# Substitutions in a two-helix minibinder against a methyl-accepting transducer domain

The surface covered by this binder was a long, helical strip of a methyl-accepting transducer domain-containing protein from Lachnospiraceae. Hydrophobic side chains ran along it, interspersed with polar and charged ones, and the 67-residue minibinder laid two helices against them. All structures and outcomes described here were predicted by a model, and none was measured.

Target sequence: MAIHIQDFAGKEQFQSILCNWAKGTGLEAMVQSVDGKTVYYADGEEREPGKADALDRRSQEFGSSSIQCELQYDGEKVASLYLKEDKDGDRDRQEAALKLLCLTLEEFVKAESSVGRFEDFASRLSAGITETQSLVKEIRKSTNDLKSIQSRQKILALNANIEAARAGEHGKGFGVVADEVGRLSDSSSAVNEKISSVVKRIAEVVSSLSGEELEEQA

Starting binder: SAILEAVQSYAAEEEALLREFEREHAEAKARGAPFEELSRYFLRYIAKVREAFRRFLKRVDEILANN

Each mutant was made from the incumbent, the best design up to that point, and compared with it. Residues numbered up to 67 belong to the binder, and those above 130 to the target.

## The middle of the strip and the Phe174 patch

Tyr10 to Gly decreased predicted affinity. In the first helix, the tyrosine had rested against the target's Leu146, and without it the binder could not be placed reliably. Glycine offers no side chain to bury and tends to destabilize helices, so either effect may have contributed.

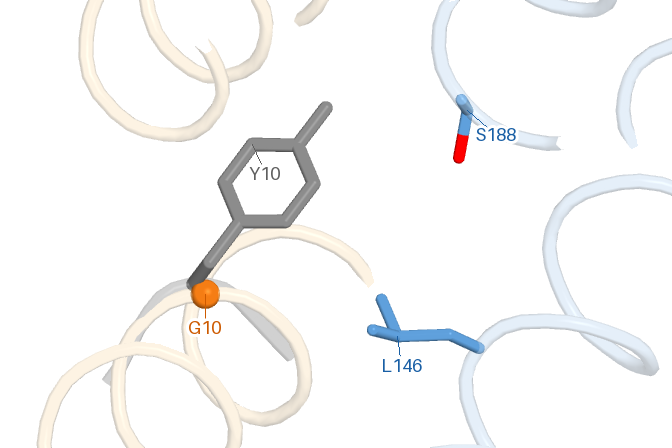
Tyr10 to Gly, with the old side chain in gray, the new residue in orange, and target Leu146 and Ser188 in blue. In every panel, a dashed line is a polar contact in that particular model; the text counts only contacts that most of the models share.

Phe35 to Leu with Phe42 to Ile was predicted to diminish binding greatly. Phe35 had covered a target patch running from Glu163 to Phe174, while Phe42 had touched Leu156, Ala160 and Phe174. The mutant gave no dependable bound structure, and the cost could not be assigned to either ring alone.

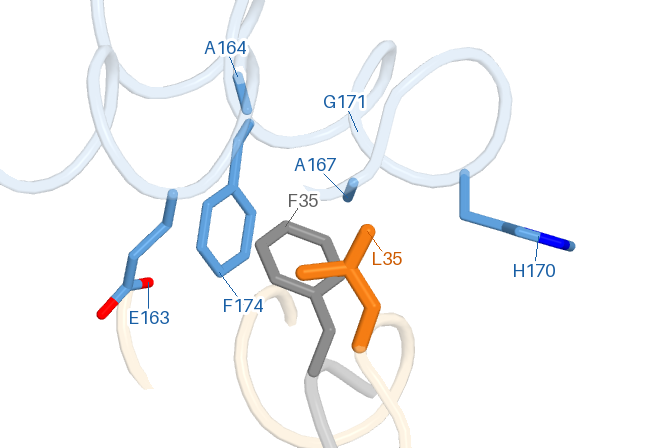
Phe35 to Leu beside target Glu163, Ala167, His170 and Phe174.

## Around Ile139 and Ile195

Pairing Ile3 to Leu with Glu24 to Gln left predicted affinity about the same, so the starting design remained the incumbent. Leu3 kept the contact with target Ile195 but lost the one with Ile139. Position 24 had no consistent partner on the target in either form.

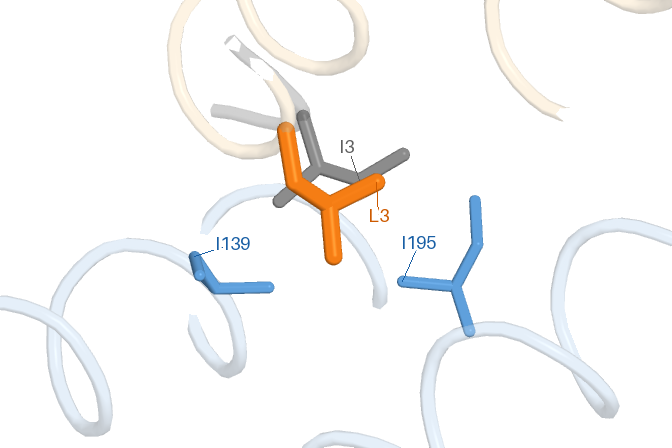
Ile3 to Leu near target Ile139 and Ile195.

Val60 to Phe increased predicted affinity and was carried forward. Valine, in the second helix, had touched target Val191 and Ile195. The phenylalanine lay against Ile195 alone, which the binder's Ile3 no longer reached. A larger ring may have buried this hydrophobic spot more fully, although the contacts themselves did not explain the gain.

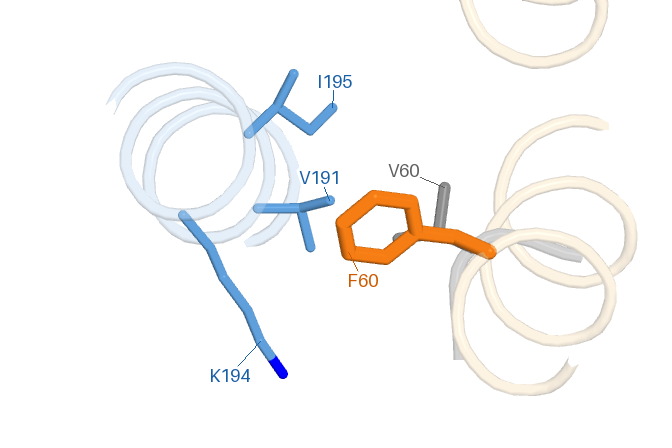
Val60 to Phe with target Val191, Lys194 and Ile195.

## From Arg152 to Phe174

With Glu15 to Trp and Glu22 to Ser, the design was less likely to bind, by the model. Both glutamates had formed salt bridges with target Arg152. Trp15 leaned on Ile149 and Arg152, while Ser22 made no lasting contact. The new packing apparently did not make up for removing both negative charges beside the arginine.

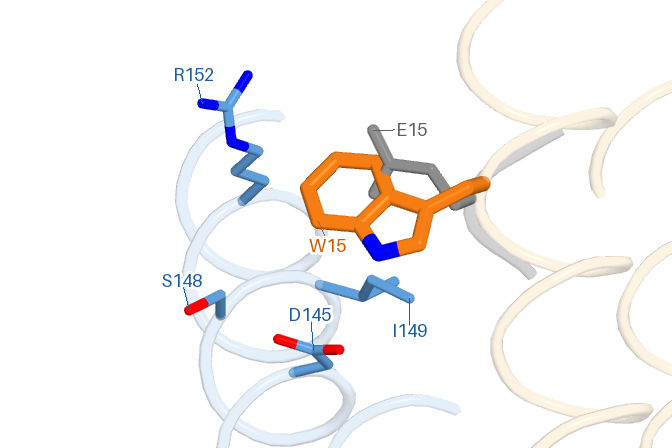
Glu15 to Trp near target Asp145, Ser148, Ile149 and Arg152.

Phe35 to Asn with Ser39 to Trp sharply decreased predicted affinity. Both original residues had touched target Phe174, and the model found no convincing arrangement for the mutant. A polar amide may have suited the patch poorly, or the bulky tryptophan may have crowded it.

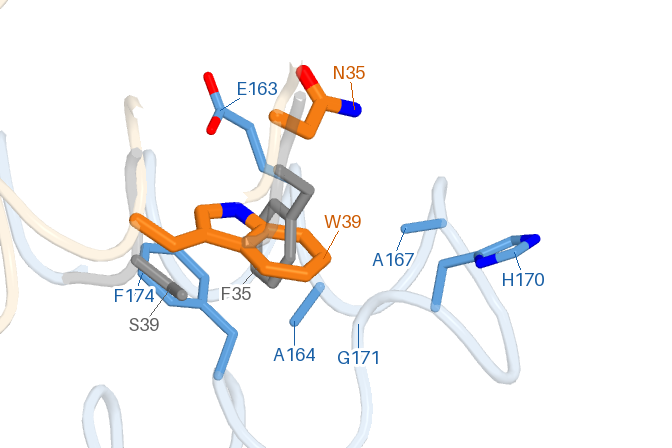
Phe35 to Asn and Ser39 to Trp by target Ala167, His170 and Phe174.

Ile3 to Leu, this time with His25 to Asn, was predicted to diminish binding. Leu3 met target Ile139, which isoleucine had only grazed, but Asn25 lost the hydrogen bond to Glu163. The contacts of Phe35 with His170 and Tyr45 with Leu156 also disappeared. Since Leu3 had been tolerated earlier, suspicion fell on Asn25, though the background had changed in between.

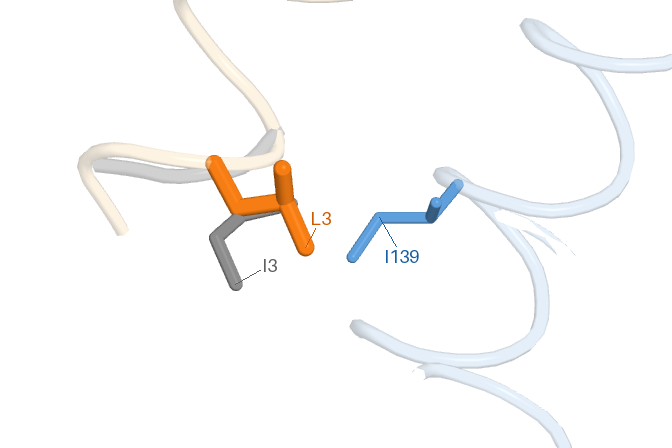
Ile3 to Leu next to target Ile139.

## The two ends of the strip

Val7 to Leu made the design more likely to bind, by the model, and this mutant became the incumbent. Valine had reached only target Ser142, whereas leucine also met Ile139 and Ile195. In this background, the longer side chain plausibly filled space between the two isoleucines.

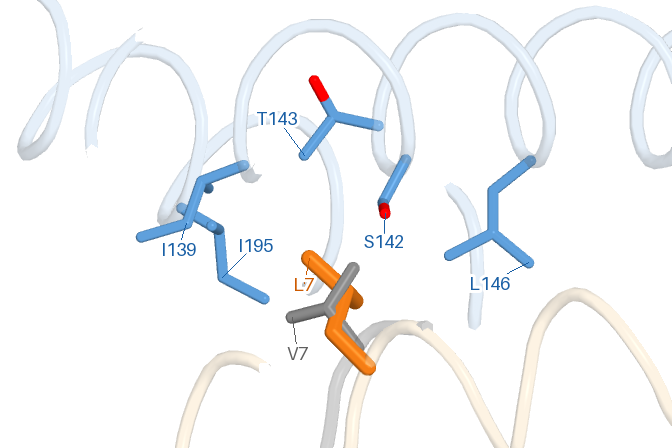
Val7 to Leu among target Ile139, Ser142, Leu146 and Ile195.

Phe35 to Val with Glu36 to Arg made little difference to predicted affinity. Val35 retained only target Phe174, and Arg36 gave up the hydrogen bond to His170. His25 also lost its bond to Glu163, while Phe56 gained a contact with Ile195. The broad footprint of Phe35 thus seemed dispensable here, suggesting that the substitutions at positions 42 and 39 could have mattered in the earlier large losses.

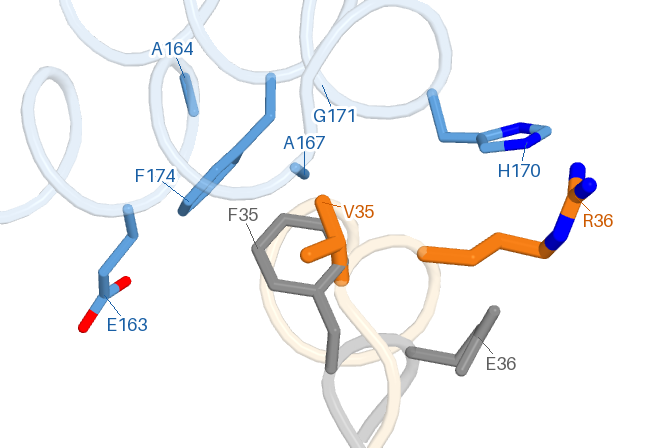
Phe35 to Val and Glu36 to Arg beside target Glu163, His170 and Phe174.

## Gln153, Ser188 and the flanking surfaces

Predicted affinity held steady with Glu14 to Met. Methionine preserved the packing against target Ile149 but lost the hydrogen bond to Gln153. A new bond from the binder's Tyr10 to Ser188 may have compensated.

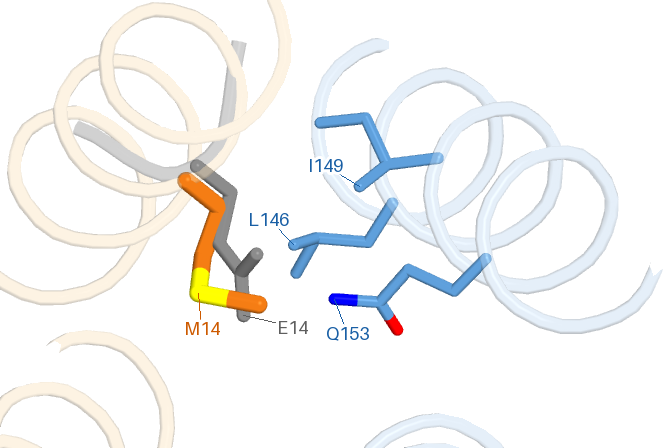
Glu14 to Met with target Leu146, Ile149 and Gln153.

Combining Glu14 to Met with Phe35 to Tyr gave a mutant about as likely to bind as the incumbent, by the model. Met14 touched target Leu146 and Ile149. Tyr35 lay against Ala167 and Phe174 and hydrogen-bonded to the backbone of Glu163, while His25 lost its bond to that residue. Contacts appeared to have been traded without net benefit, and neither substitution was kept.

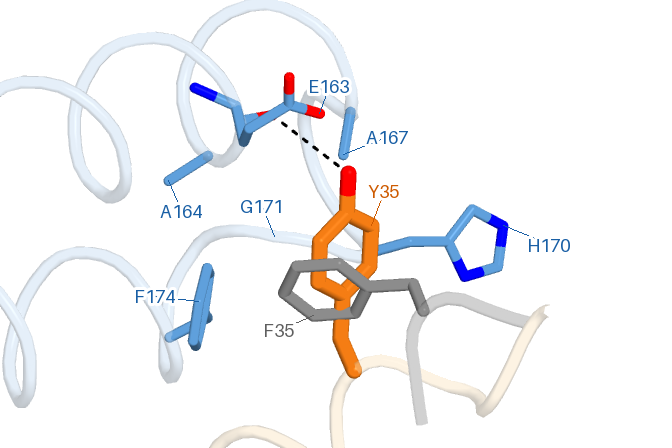
Phe35 to Tyr near target Glu163, Ala167 and Phe174.

Glu14 to Arg with Phe53 to Glu was predicted to boost binding, and both entered the incumbent. Arg14 kept the contact with target Ile149 and the hydrogen bond to Gln153, adding packing against Leu146 and a bond to Ser188. Phe53 had covered Ser187, Ser188 and Val191; Glu53 hydrogen-bonded to Ser187 and still touched Val191. Long side chains with polar tips may have suited this mix of hydroxyl groups and hydrocarbon, but neither substitution was tested alone.

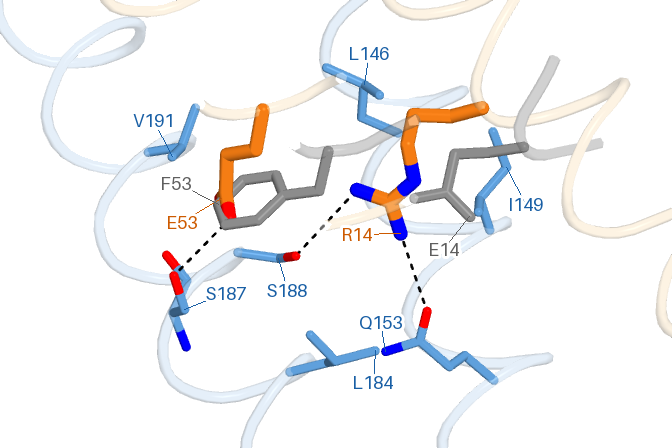
Glu14 to Arg and Phe53 to Glu among target Gln153, Ser187, Ser188 and Val191.

## Along the first helix and its neighbors

Leu7 to Val with Phe21 to Leu increased predicted affinity, and the pair was carried forward. The restored Val7 lost target Ser142 but held Ile139 and Ile195, so leucine was no longer needed to reach them. Leu21 touched Leu156, as phenylalanine had. Elsewhere, Tyr10 met Val191, Leu18 met Gln153, and His25 regained its bond to Glu163. The helix may have settled more favorably, though the credit could not be divided.

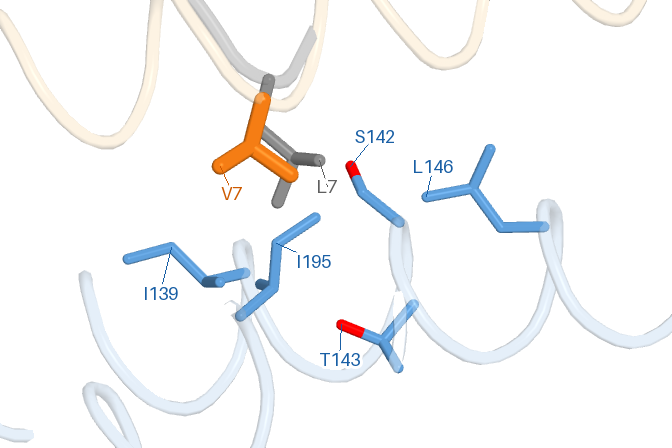
Leu7 to Val with target Ile139, Ser142 and Ile195.

Leu4 to Lys together with Val49 to Gln left predicted binding essentially unchanged. Lys4 kept the contacts with target Leu135, Glu138 and Ile139 and added a salt bridge to Glu138. Gln49 stayed against Leu184 and hydrogen-bonded to Gln153 and Ser188. Polar groups must shed water to pair up, which may have cancelled the benefit, and the incumbent stayed.

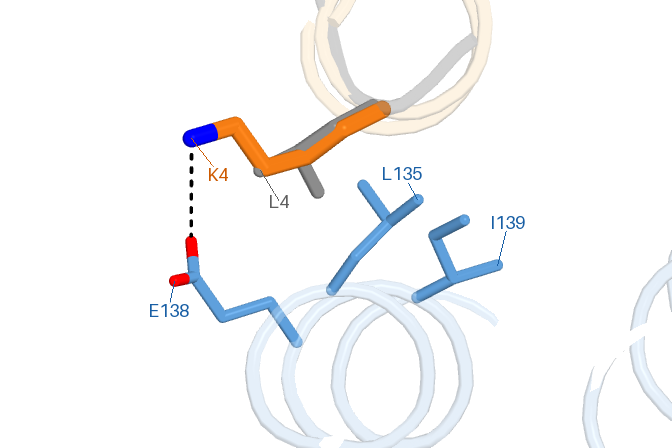
Leu4 to Lys beside target Leu135, Glu138 and Ile139.

Glu15 to Asp was neutral for predicted affinity and was not retained. The shorter acid preserved the salt bridge with target Arg152 and also touched Ile149, suggesting that charge mattered more than length here.

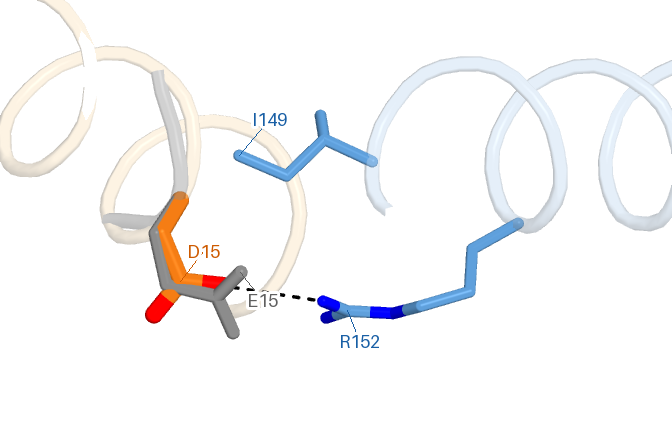
Glu15 to Asp near target Ile149 and Arg152.

After Arg14 to Leu, the design was about equally likely to bind, by the model, and arginine stayed. Leucine kept target Ile149 but lost Leu146 and the hydrogen bonds to Gln153 and Ser188. Those bonds therefore seemed unnecessary in this background, which pointed indirectly to Glu53 as a contributor to the earlier gain.

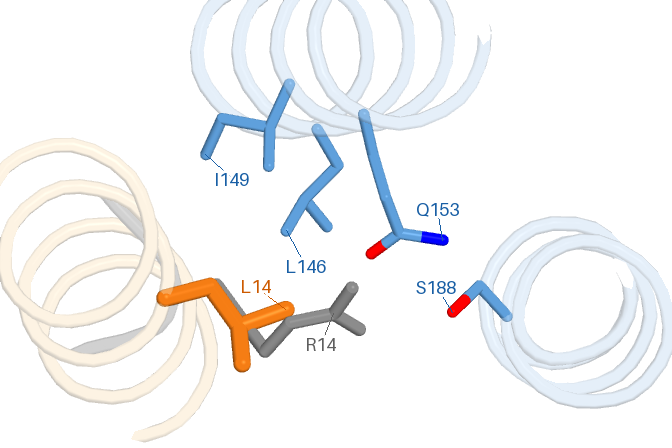
Arg14 to Leu with target Leu146, Ile149, Gln153 and Ser188.

Lys29 to Arg with Leu43 to Ile produced no clear shift in predicted affinity, leaving the incumbent in place. Arg29 reproduced the packing and salt bridge with target Glu163, and Ile43 the contact with Val177, as is common for chemically similar side chains.

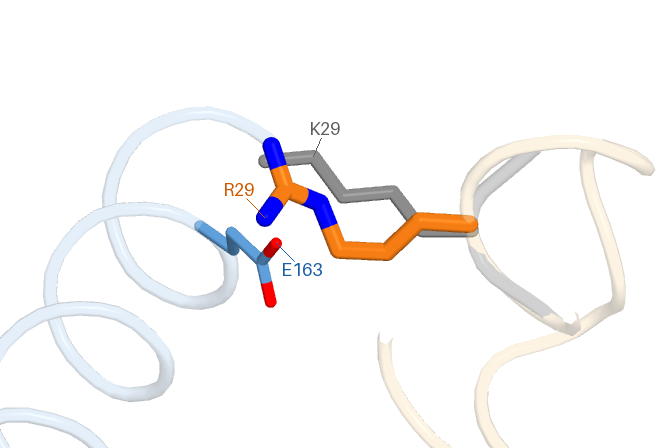
Lys29 to Arg beside target Glu163.

## The whole interface

The best design overall carried Glu14 to Arg, Phe21 to Leu, Phe53 to Glu and Val60 to Phe, with position 7 back at valine. Its predicted affinity was far higher than that of the starting design, and its interface was modelled with confidence.

Final binder: SAILEAVQSYAAEREALLRELEREHAEAKARGAPFEELSRYFLRYIAKVREAERRFLKRFDEILANN

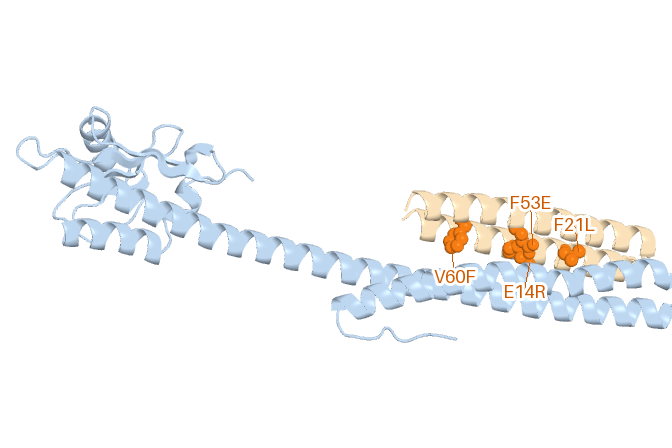
The final complex, with the target in pale blue, the binder in pale orange, and side chains that differ from the start as orange spheres.

The predictions favored hydrophobic cover along the strip: Val7 and Phe60 around target Ile195, Tyr10 on Leu146, Leu21 on Leu156, and Phe42 between Leu156 and Phe174. They also favored designs that matched the target's polar groups, with acids at positions 15 and 22 for Arg152, His25 and a basic residue at 29 for Glu163, and Glu53, introduced alongside Arg14, for Ser187 and Ser188.

Position 14 accepted varied side chains that reached Ile149, and position 35 tolerated valine or tyrosine in the combinations tried. The model argued against glycine at 10, removing both acids beside Arg152, and probably asparagine at 25. It most strongly disfavored Leu35 with Ile42 and Asn35 with Trp39, both of which altered the residues surrounding target Phe174. Extra hydrogen bonds or salt bridges did not by themselves guarantee higher predicted affinity.